# Fitting a minibinder to a molybdopterin synthase sulfur carrier

The starting design is an 82-residue minibinder that lays a beta sheet against its target, the sulfur carrier subunit of a bacterial molybdopterin synthase.

Target sequence: MKIKVKGYFNFKEAFRNLGISEIEMAGGTVIGLFDDLFDRFGEEVTDLIYDSRTNRVRGDIRILLNGRHIVHLPKGLDTELKEGDEVALFPPVAGG

Starting binder: MPPPEMVLLLVAPDGSEIAVLREGRRYTFYVEAGEEKYLVTALLERGRFRRIRVRLVKGRRSPADRRIFLRLLREAMRRLRQ

Structure prediction before any mutation:
Amino acid sequence: MKIKVKGYFNFKEAFRNLGISEIEMAGGTVIGLFDDLFDRFGEEVTDLIYDSRTNRVRGDIRILLNGRHIVHLPKGLDTELKEGDEVALFPPVAGG
Amino acid sequence: MPPPEMVLLLVAPDGSEIAVLREGRRYTFYVEAGEEKYLVTALLERGRFRRIRVRLVKGRRSPADRRIFLRLLREAMRRLRQ
């Protein structure tokens, strides 16, 4: 299945520089997509998405699935993706 | 506070774009205008945007890019007001 990946500001620059716009996956979750990006692209993607001290997804970025923030979804980052889903990443608002 | 939700995406022919997230009455505009990045926050109250704050996050204050930014912001606000 094909998953659209979109970023804004620093995410947009990184994804453009790495040629990231769609990811072909056999299946998986939002967190699985991030793991796949890490496996393919290394630290350039990992530092944007993961906190390197905790190895958890950063709490200060915004992650939307099809326009809805992950906290709207019962399974959050464990939400299963389907064909044509779009995952969008936004930087922190408060200047963090 | 309700979690953010994307309520508008406009893309210009030159690749400039504006994405708008809403949290209750608070709106955040992520604007990519040419090589410049603007972050705008505002409150929507009684059909009007108030407490509009604009921050140039990246760029060299190009007049051309600023014109693109203003055009995108005005159009987005117009659509969101109805």

The binder's sheet covers the target's Tyr8, Phe9 and Phe90, with salt bridges around the rim, while its N-terminal stretch follows the target from Gly67 to His72. Every structure and outcome here is a model's prediction, untested by experiment. Each round edits the binder and is compared with the running best, initially this design.

## The face of the sheet

Round 1. How do glutamate in place of Tyr30 and lysine in place of Glu32 look for binding?

Result: Poor; predicted binding deteriorates sharply, with no reliable pose. The binder's Tyr30 lies against target Phe9, Phe90 and Pro91 and hydrogen-bonds to Arg62, while its Glu32 bonds to the target's Phe9 backbone. Trading a ring for a charge on that greasy patch is plausibly costly, though either edit could contribute.

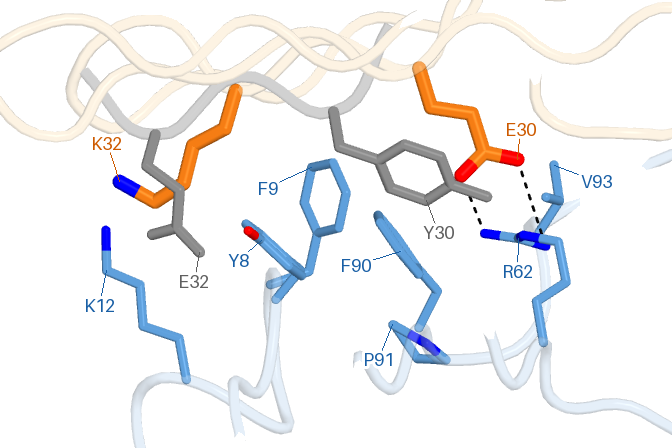
Glu30 and Lys32 near target Phe9, Lys12, Arg62 and Phe90, with old side chains gray, new ones orange and target residues blue. Only one of the repeated predictions is pictured each time, with dashes for its possible hydrogen bonds; the description keeps to bonds found in a majority of the models.

Round 2. What is the net effect of proline in place of Arg26 and lysine in place of Arg55?

Result: A large predicted loss in binding, and no trustworthy pose. Both arginines only graze the target near Val93, so contacts explain little. Proline lacks a backbone NH and may disturb the binder's third strand.

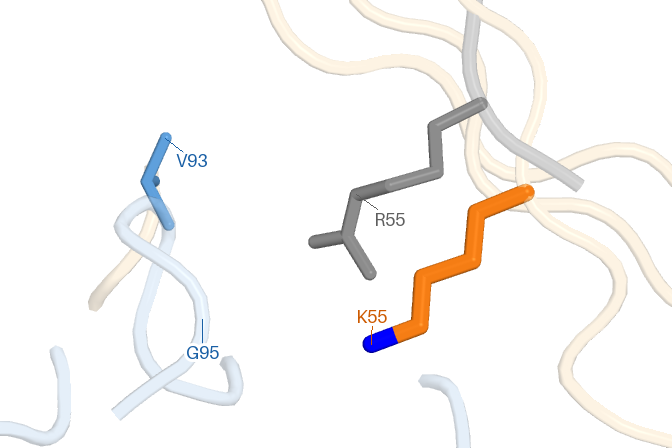
Lysine in place of Arg55, overlaid on the earlier pose, near target Val93 and Gly95.

Round 3. Could leucine in place of Ala19 and arginine in place of Leu21 give a tighter hold?

Result: No, the predicted hold is far looser and the placement uncertain. The original residues both rest on target Phe90, with the alanine also touching Tyr8. Extra bulk or a buried charge may fit badly over these rings.

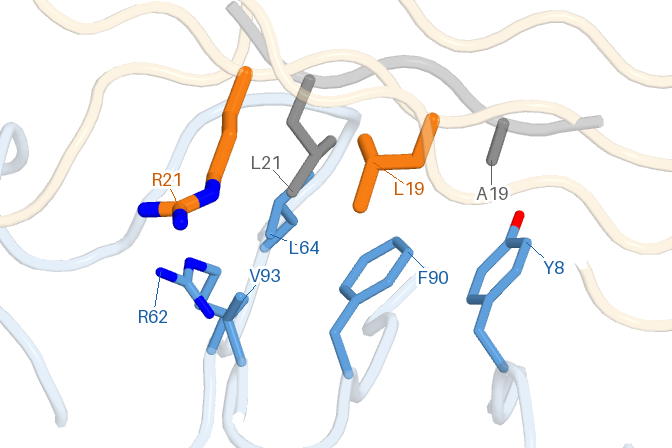
Leu19 and Arg21 beside target Tyr8, Leu64 and Phe90.

## The N-terminal stretch and the rim

Round 4. Is the variant with arginine in place of Pro4 and glutamate in place of Lys58 worth pursuing?

Result: Not for binding, which is predicted to stay about the same; the starting design remains the running best. Position 4 moves from target Arg62 and His69 to Gly67, and position 58 exchanges its salt bridge with target Glu13 for a like-charge encounter. New links from the binder's Pro2 and Glu5 to target Arg68, Gly67 and Arg62 may compensate.

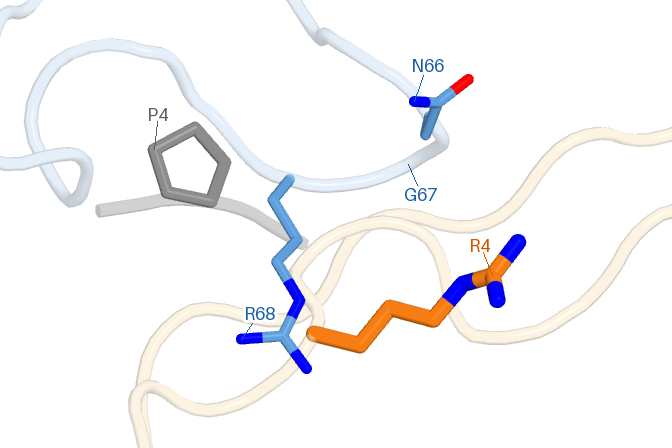
Arginine in place of Pro4 near target Asn66, Gly67 and Arg68, with the old binder overlaid on the new pose.

Round 5. Would I regret ordering alanine in place of Glu23 and tyrosine in place of Glu32?

Result: Probably; predicted binding gets much worse, without a dependable pose. Alanine cannot keep the salt bridge to target Arg62, and tyrosine may crowd target Phe9 and Lys12, where the glutamate sits. The two effects cannot be separated.

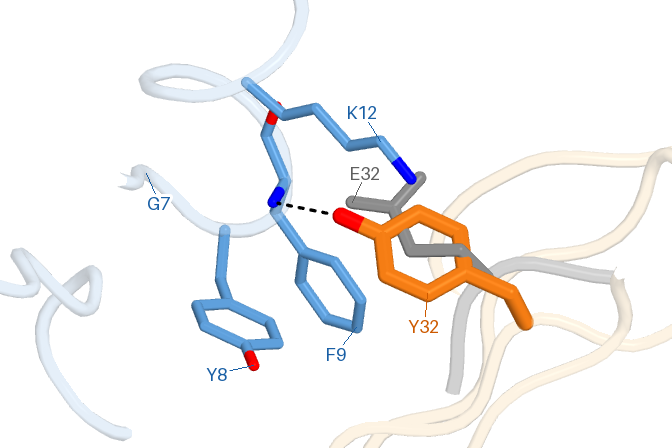
Tyrosine in place of Glu32 beside target Tyr8, Phe9 and Lys12.

Round 6. How do glutamine in place of Met6 and tyrosine in place of Lys37 look for binding?

Result: Promising; predicted binding improves, making this the running best. The binder's Gln6 keeps the backbone hydrogen bond to target Gly67. Its Tyr37 still touches target Phe9 and Glu13, with a hydrogen bond replacing the salt bridge. A ring tipped with a hydroxyl seems suited to that aromatic and acidic pair, though the edits share the credit.

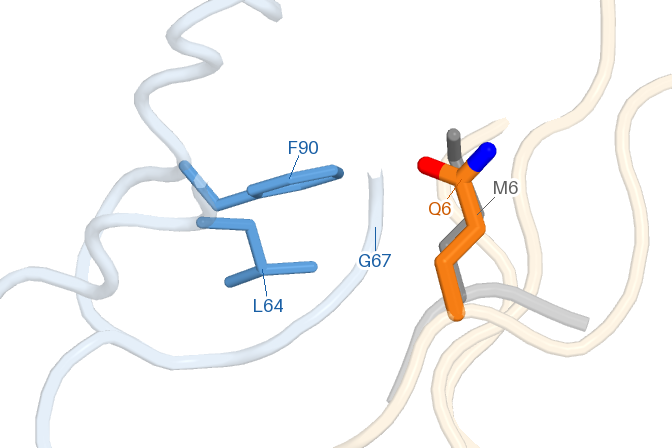
Glutamine in place of Met6 near target Leu64, Gly67 and Phe90.

Round 7. What is the net effect of leucine in place of Pro4 and phenylalanine in place of Tyr38?

Result: A net gain in predicted binding, and both edits carry forward. The binder's Leu4 still sits against target Arg62 and His69 and adds backbone hydrogen bonds to His69 and His72, plausibly helped by the NH that proline lacks. Position 38 only brushes target Phe9, before and after. The binder's Glu23 loses its bridge to target Arg62, which therefore looks dispensable.

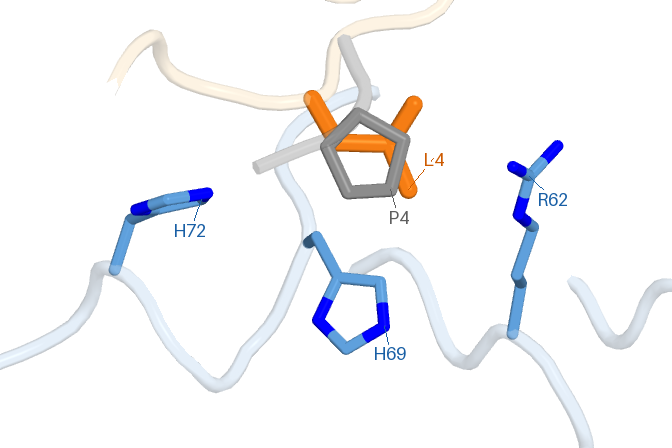
Leucine in place of Pro4 among target Arg62, His69 and His72.

Round 8. Could threonine in place of Leu4 and aspartate in place of Glu23 give a tighter hold?

Result: No, the predicted hold is looser. Threonine keeps the backbone bonds but loses contact with target Arg62, while aspartate restores the salt bridge to it. Leucine's longer nonpolar side chain may be worth more than that ion pair.

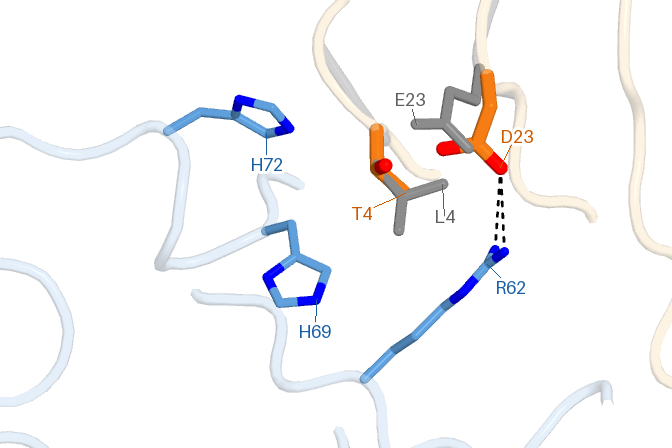
Thr4 and Asp23 with target Arg62, His69 and His72.

## The second strand and the N-terminus

Round 9. Is the variant with tyrosine in place of both Glu17 and Ala19 worth pursuing?

Result: No, it is predicted to bind far worse and has no convincing pose. The glutamate bonds to target Tyr8 and Lys12, and the alanine tucks against Tyr8 and Phe90. As in round 3, enlarging position 19 may overfill a tight space, and here a salt bridge goes too.

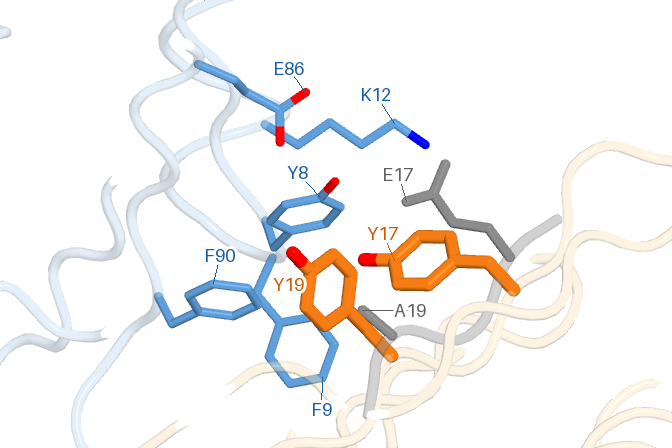
Tyr17 and Tyr19 near target Tyr8, Lys12 and Phe90.

Round 10. Would I regret ordering isoleucine in place of Leu4 and lysine in place of Leu21?

Result: Probably; predicted binding falls steeply and the pose is unresolved. Isoleucine is a modest change beside target His69. Lysine puts a charge where leucine covers target Leu64 and Phe90, making it the likelier cause, in keeping with round 3.

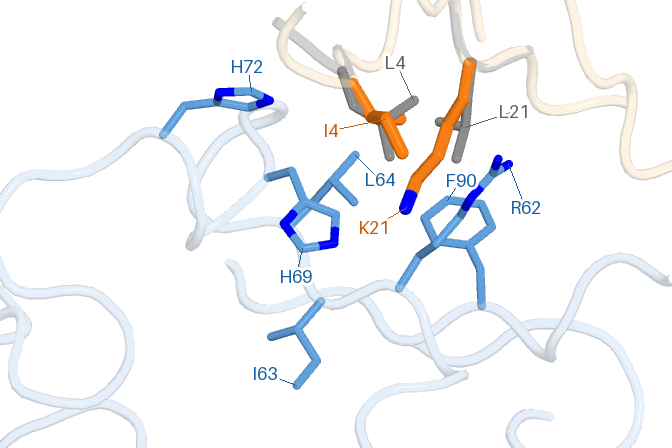
Ile4 and Lys21, overlaid on the earlier pose, near target Arg62, Leu64, His69 and Phe90.

Round 11. How do arginine in place of Leu4 and proline in place of Glu5 look for binding?

Result: Poor; predicted binding deteriorates greatly. Proline reaches target Arg68 and His72, but arginine finds no lasting contact, giving up leucine's packing and backbone bonds. Arginine was tolerated here in round 4, before those bonds existed, so the loss probably reflects an undone gain, perhaps worsened by proline reshaping the backbone.

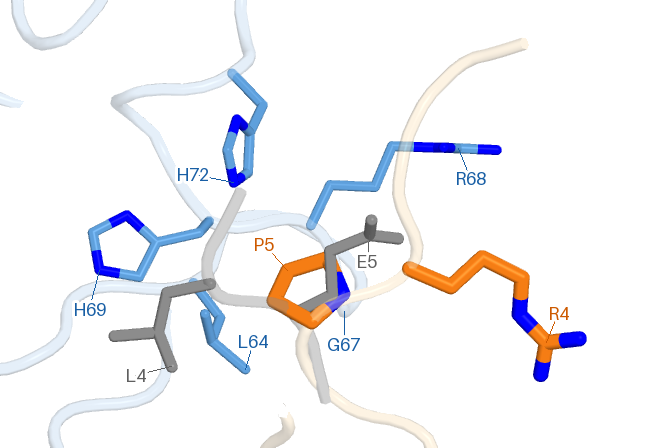
Arg4 and Pro5 near target Arg68, His69 and His72, with the old binder overlaid on the new pose.

Round 12. What is the net effect of valine in place of Pro3 and isoleucine in place of Leu21?

Result: A net gain in predicted binding, giving a new running best. Valine keeps proline's contact with target His72 and adds Arg68, while isoleucine covers target Leu64 and Phe90 as leucine does. The wider contact points to valine, without isolating it.

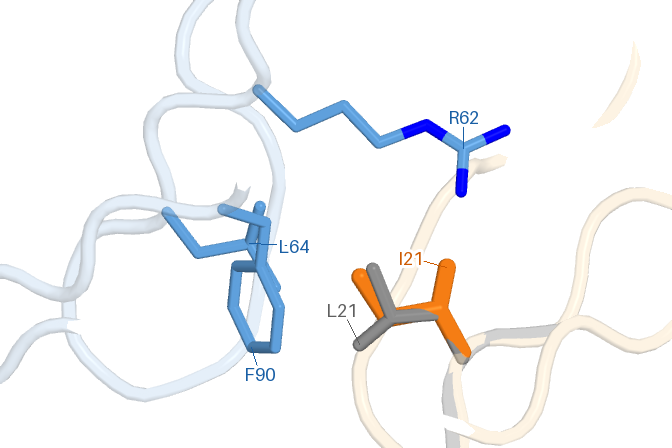
Isoleucine in place of Leu21 beside target Arg62, Leu64 and Phe90.

## Across the middle strands

Round 13. Could valine in place of Thr28 and glutamine in place of Lys58 give a tighter hold?

Result: No, a looser hold is predicted. Valine touches target Val93 but lacks the hydroxyl that bonds to Arg62, and glutamine forfeits the salt bridge to target Glu13. Round 4 lost that bridge without net harm, so the hydroxyl may matter more, although that round had compensating contacts.

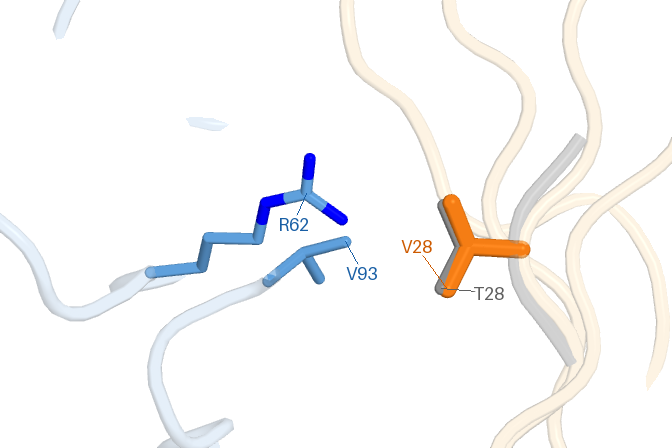
Valine in place of Thr28 near target Arg62 and Val93.

Round 14. Is the variant with tyrosine in place of both Glu17 and Ile21 worth pursuing?

Result: No, predicted binding is far worse, with no settled pose. The salt bridge to target Lys12 is removed, as in round 9, and a broad ring may not fit where isoleucine meets target Leu64 and Phe90.

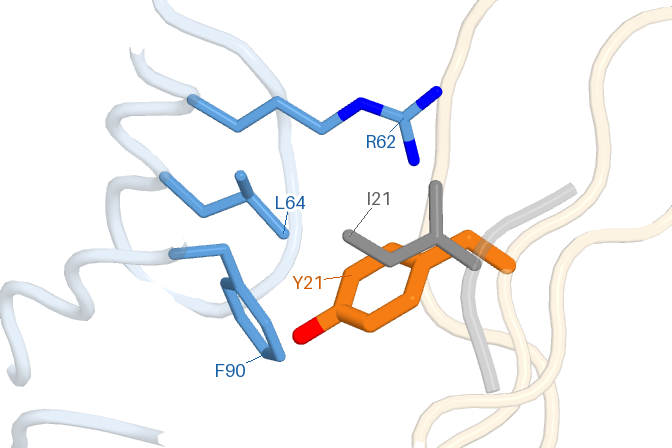
Tyrosine in place of Ile21 beside target Arg62, Leu64 and Phe90.

Round 15. Would I regret ordering glutamate in place of Tyr30 and phenylalanine in place of Leu39?

Result: Probably; predicted binding gets much worse and the pose is doubtful. Glutamate again removes the ring covering target Phe9, Phe90 and Pro91. Phenylalanine may also be too large for leucine's spot by target Phe9 and Val93.

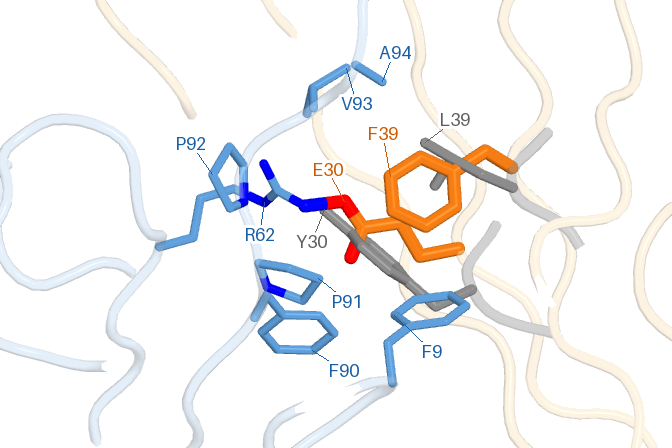
Glu30 and Phe39 near target Phe9, Phe90, Pro91 and Val93.

Round 16. How do arginine in place of Tyr30 and methionine in place of Leu39 look for binding?

Result: Poor; predicted binding collapses, leaving no credible pose. Both original residues press on target Phe9, and arginine would bring a like charge toward target Arg62. Neither charge has worked at position 30, suggesting that its ring matters, though a second edit always accompanies the loss.

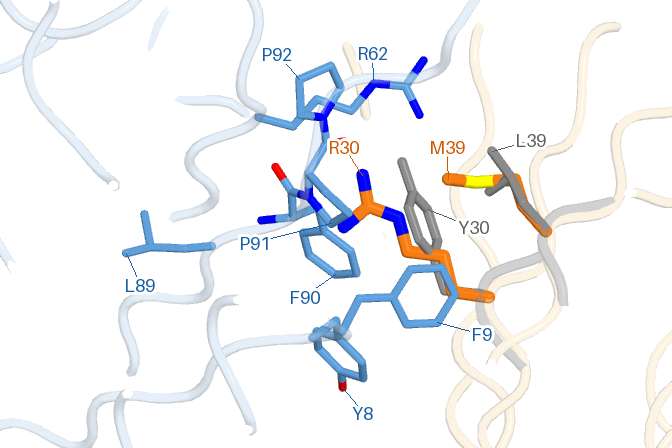
Arg30 and Met39, overlaid on the earlier pose, near target Phe9, Arg62, Phe90 and Pro91.

Round 17. What is the net effect of leucine in place of Ile21 and glycine in place of Glu32?

Result: A net gain in predicted binding, and this becomes the running best. The restored leucine keeps the contacts with target Leu64 and Phe90. Glycine gives up glutamate's bonds to target Phe9 and Lys12, while the binder's Glu17 gains contact with target Tyr8. The contacts hardly explain the gain. Relief of crowding would fit the poor showing of lysine and tyrosine at position 32.

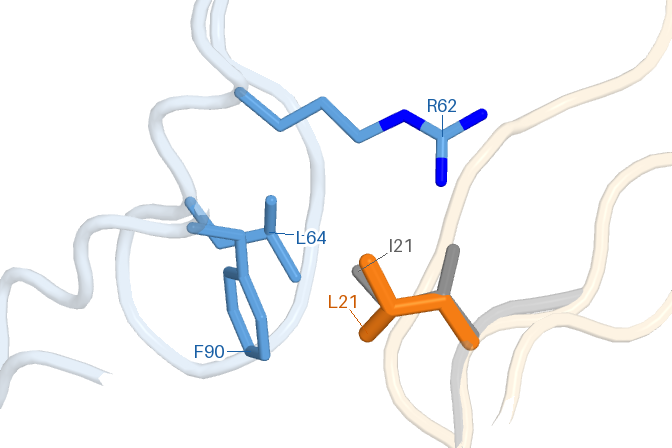
Leucine in place of Ile21 beside target Arg62, Leu64 and Phe90.

## Around the edges of the sheet

Round 18. Could arginine in place of Phe38 and leucine in place of Arg55 give a tighter hold?

Result: No, the predicted hold is far looser. Position 38 loses its faint contact with target Phe9, and position 55 still only skims target Ala94. Elsewhere, the binder's Glu17 leaves target Lys6 and Tyr8 for Phe9, and its Gln6 bonds to target Tyr8. These peripheral edits seem to act indirectly, by shifting the sheet.

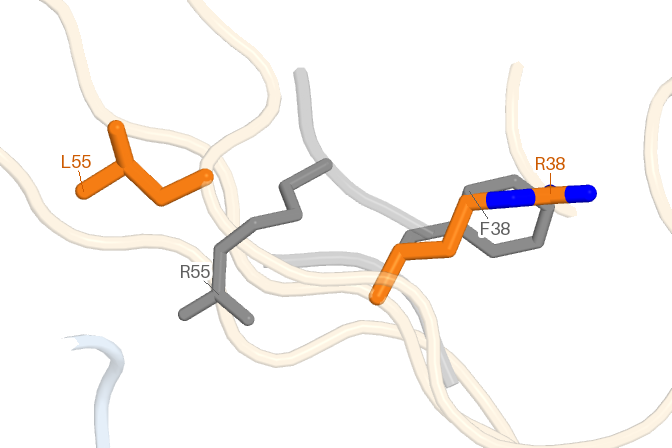
Arg38 and Leu55, with the old binder overlaid on the new pose and no target residue close enough to draw.

Round 19. Is the variant with tyrosine in place of Leu9 and methionine in place of Leu39 worth pursuing?

Result: No, it is predicted to bind far worse. Tyrosine rests on target Tyr8, which leucine only grazed, but methionine keeps only target Val93 and loses Phe9. The binder's Gln6 and Glu17 shift as in round 18, suggesting a similarly displaced sheet.

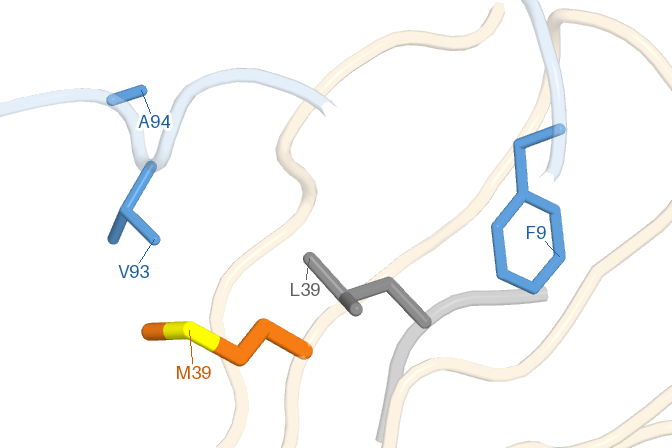
Methionine in place of Leu39 near target Phe9, Val93 and Ala94.

## What this target wants

The best design comes from round 17 and carries Val3, Leu4, Gln6, Gly32, Tyr37 and Phe38. It has a confidently modelled interface and is predicted to bind far better than the start.

Its sequence: MPVLEQVLLLVAPDGSEIAVLREGRRYTFYVGAGEEYFLVTALLERGRFRRIRVRLVKGRRSPADRRIFLRLLREAMRRLRQ

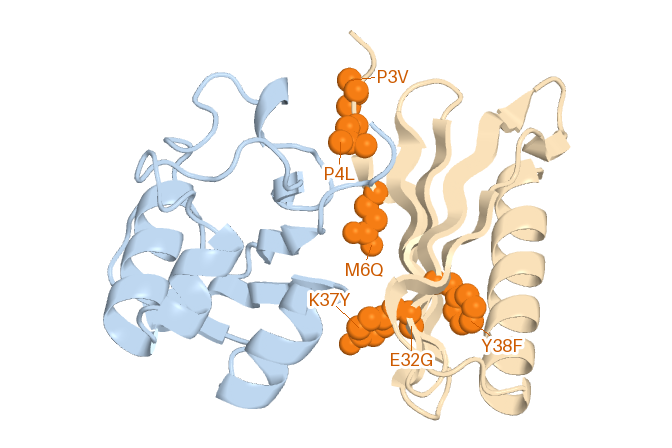
The final complex, with the target pale blue, the binder pale orange and side chains that differ from the start as orange spheres.

Since edits came in pairs, preferences at single positions are inferences. At the center, the predictions favor close nonpolar cover: the binder's Tyr30 over target Phe9, Phe90 and Pro91, a small Ala19 against target Tyr8, leucine or isoleucine at 21 on target Leu64 and Phe90, and Leu39 and Val57 against target Phe9.

At the N-terminus, they favor the binder's Val3 and Leu4 along target Arg68, His69 and His72, with backbone hydrogen bonds from binder positions 4 and 6. Around the rim, they favor the binder's Glu17 facing target Lys6 and Lys12, its Tyr37 and Lys58 facing target Glu13, and keeping threonine at 28 and glycine at 32.

The predictions argue against charges at binder positions 21 and 30, added bulk at 17, 19, 32 and 39, proline at 5 or 26, and giving up nonpolar packing to win a salt bridge.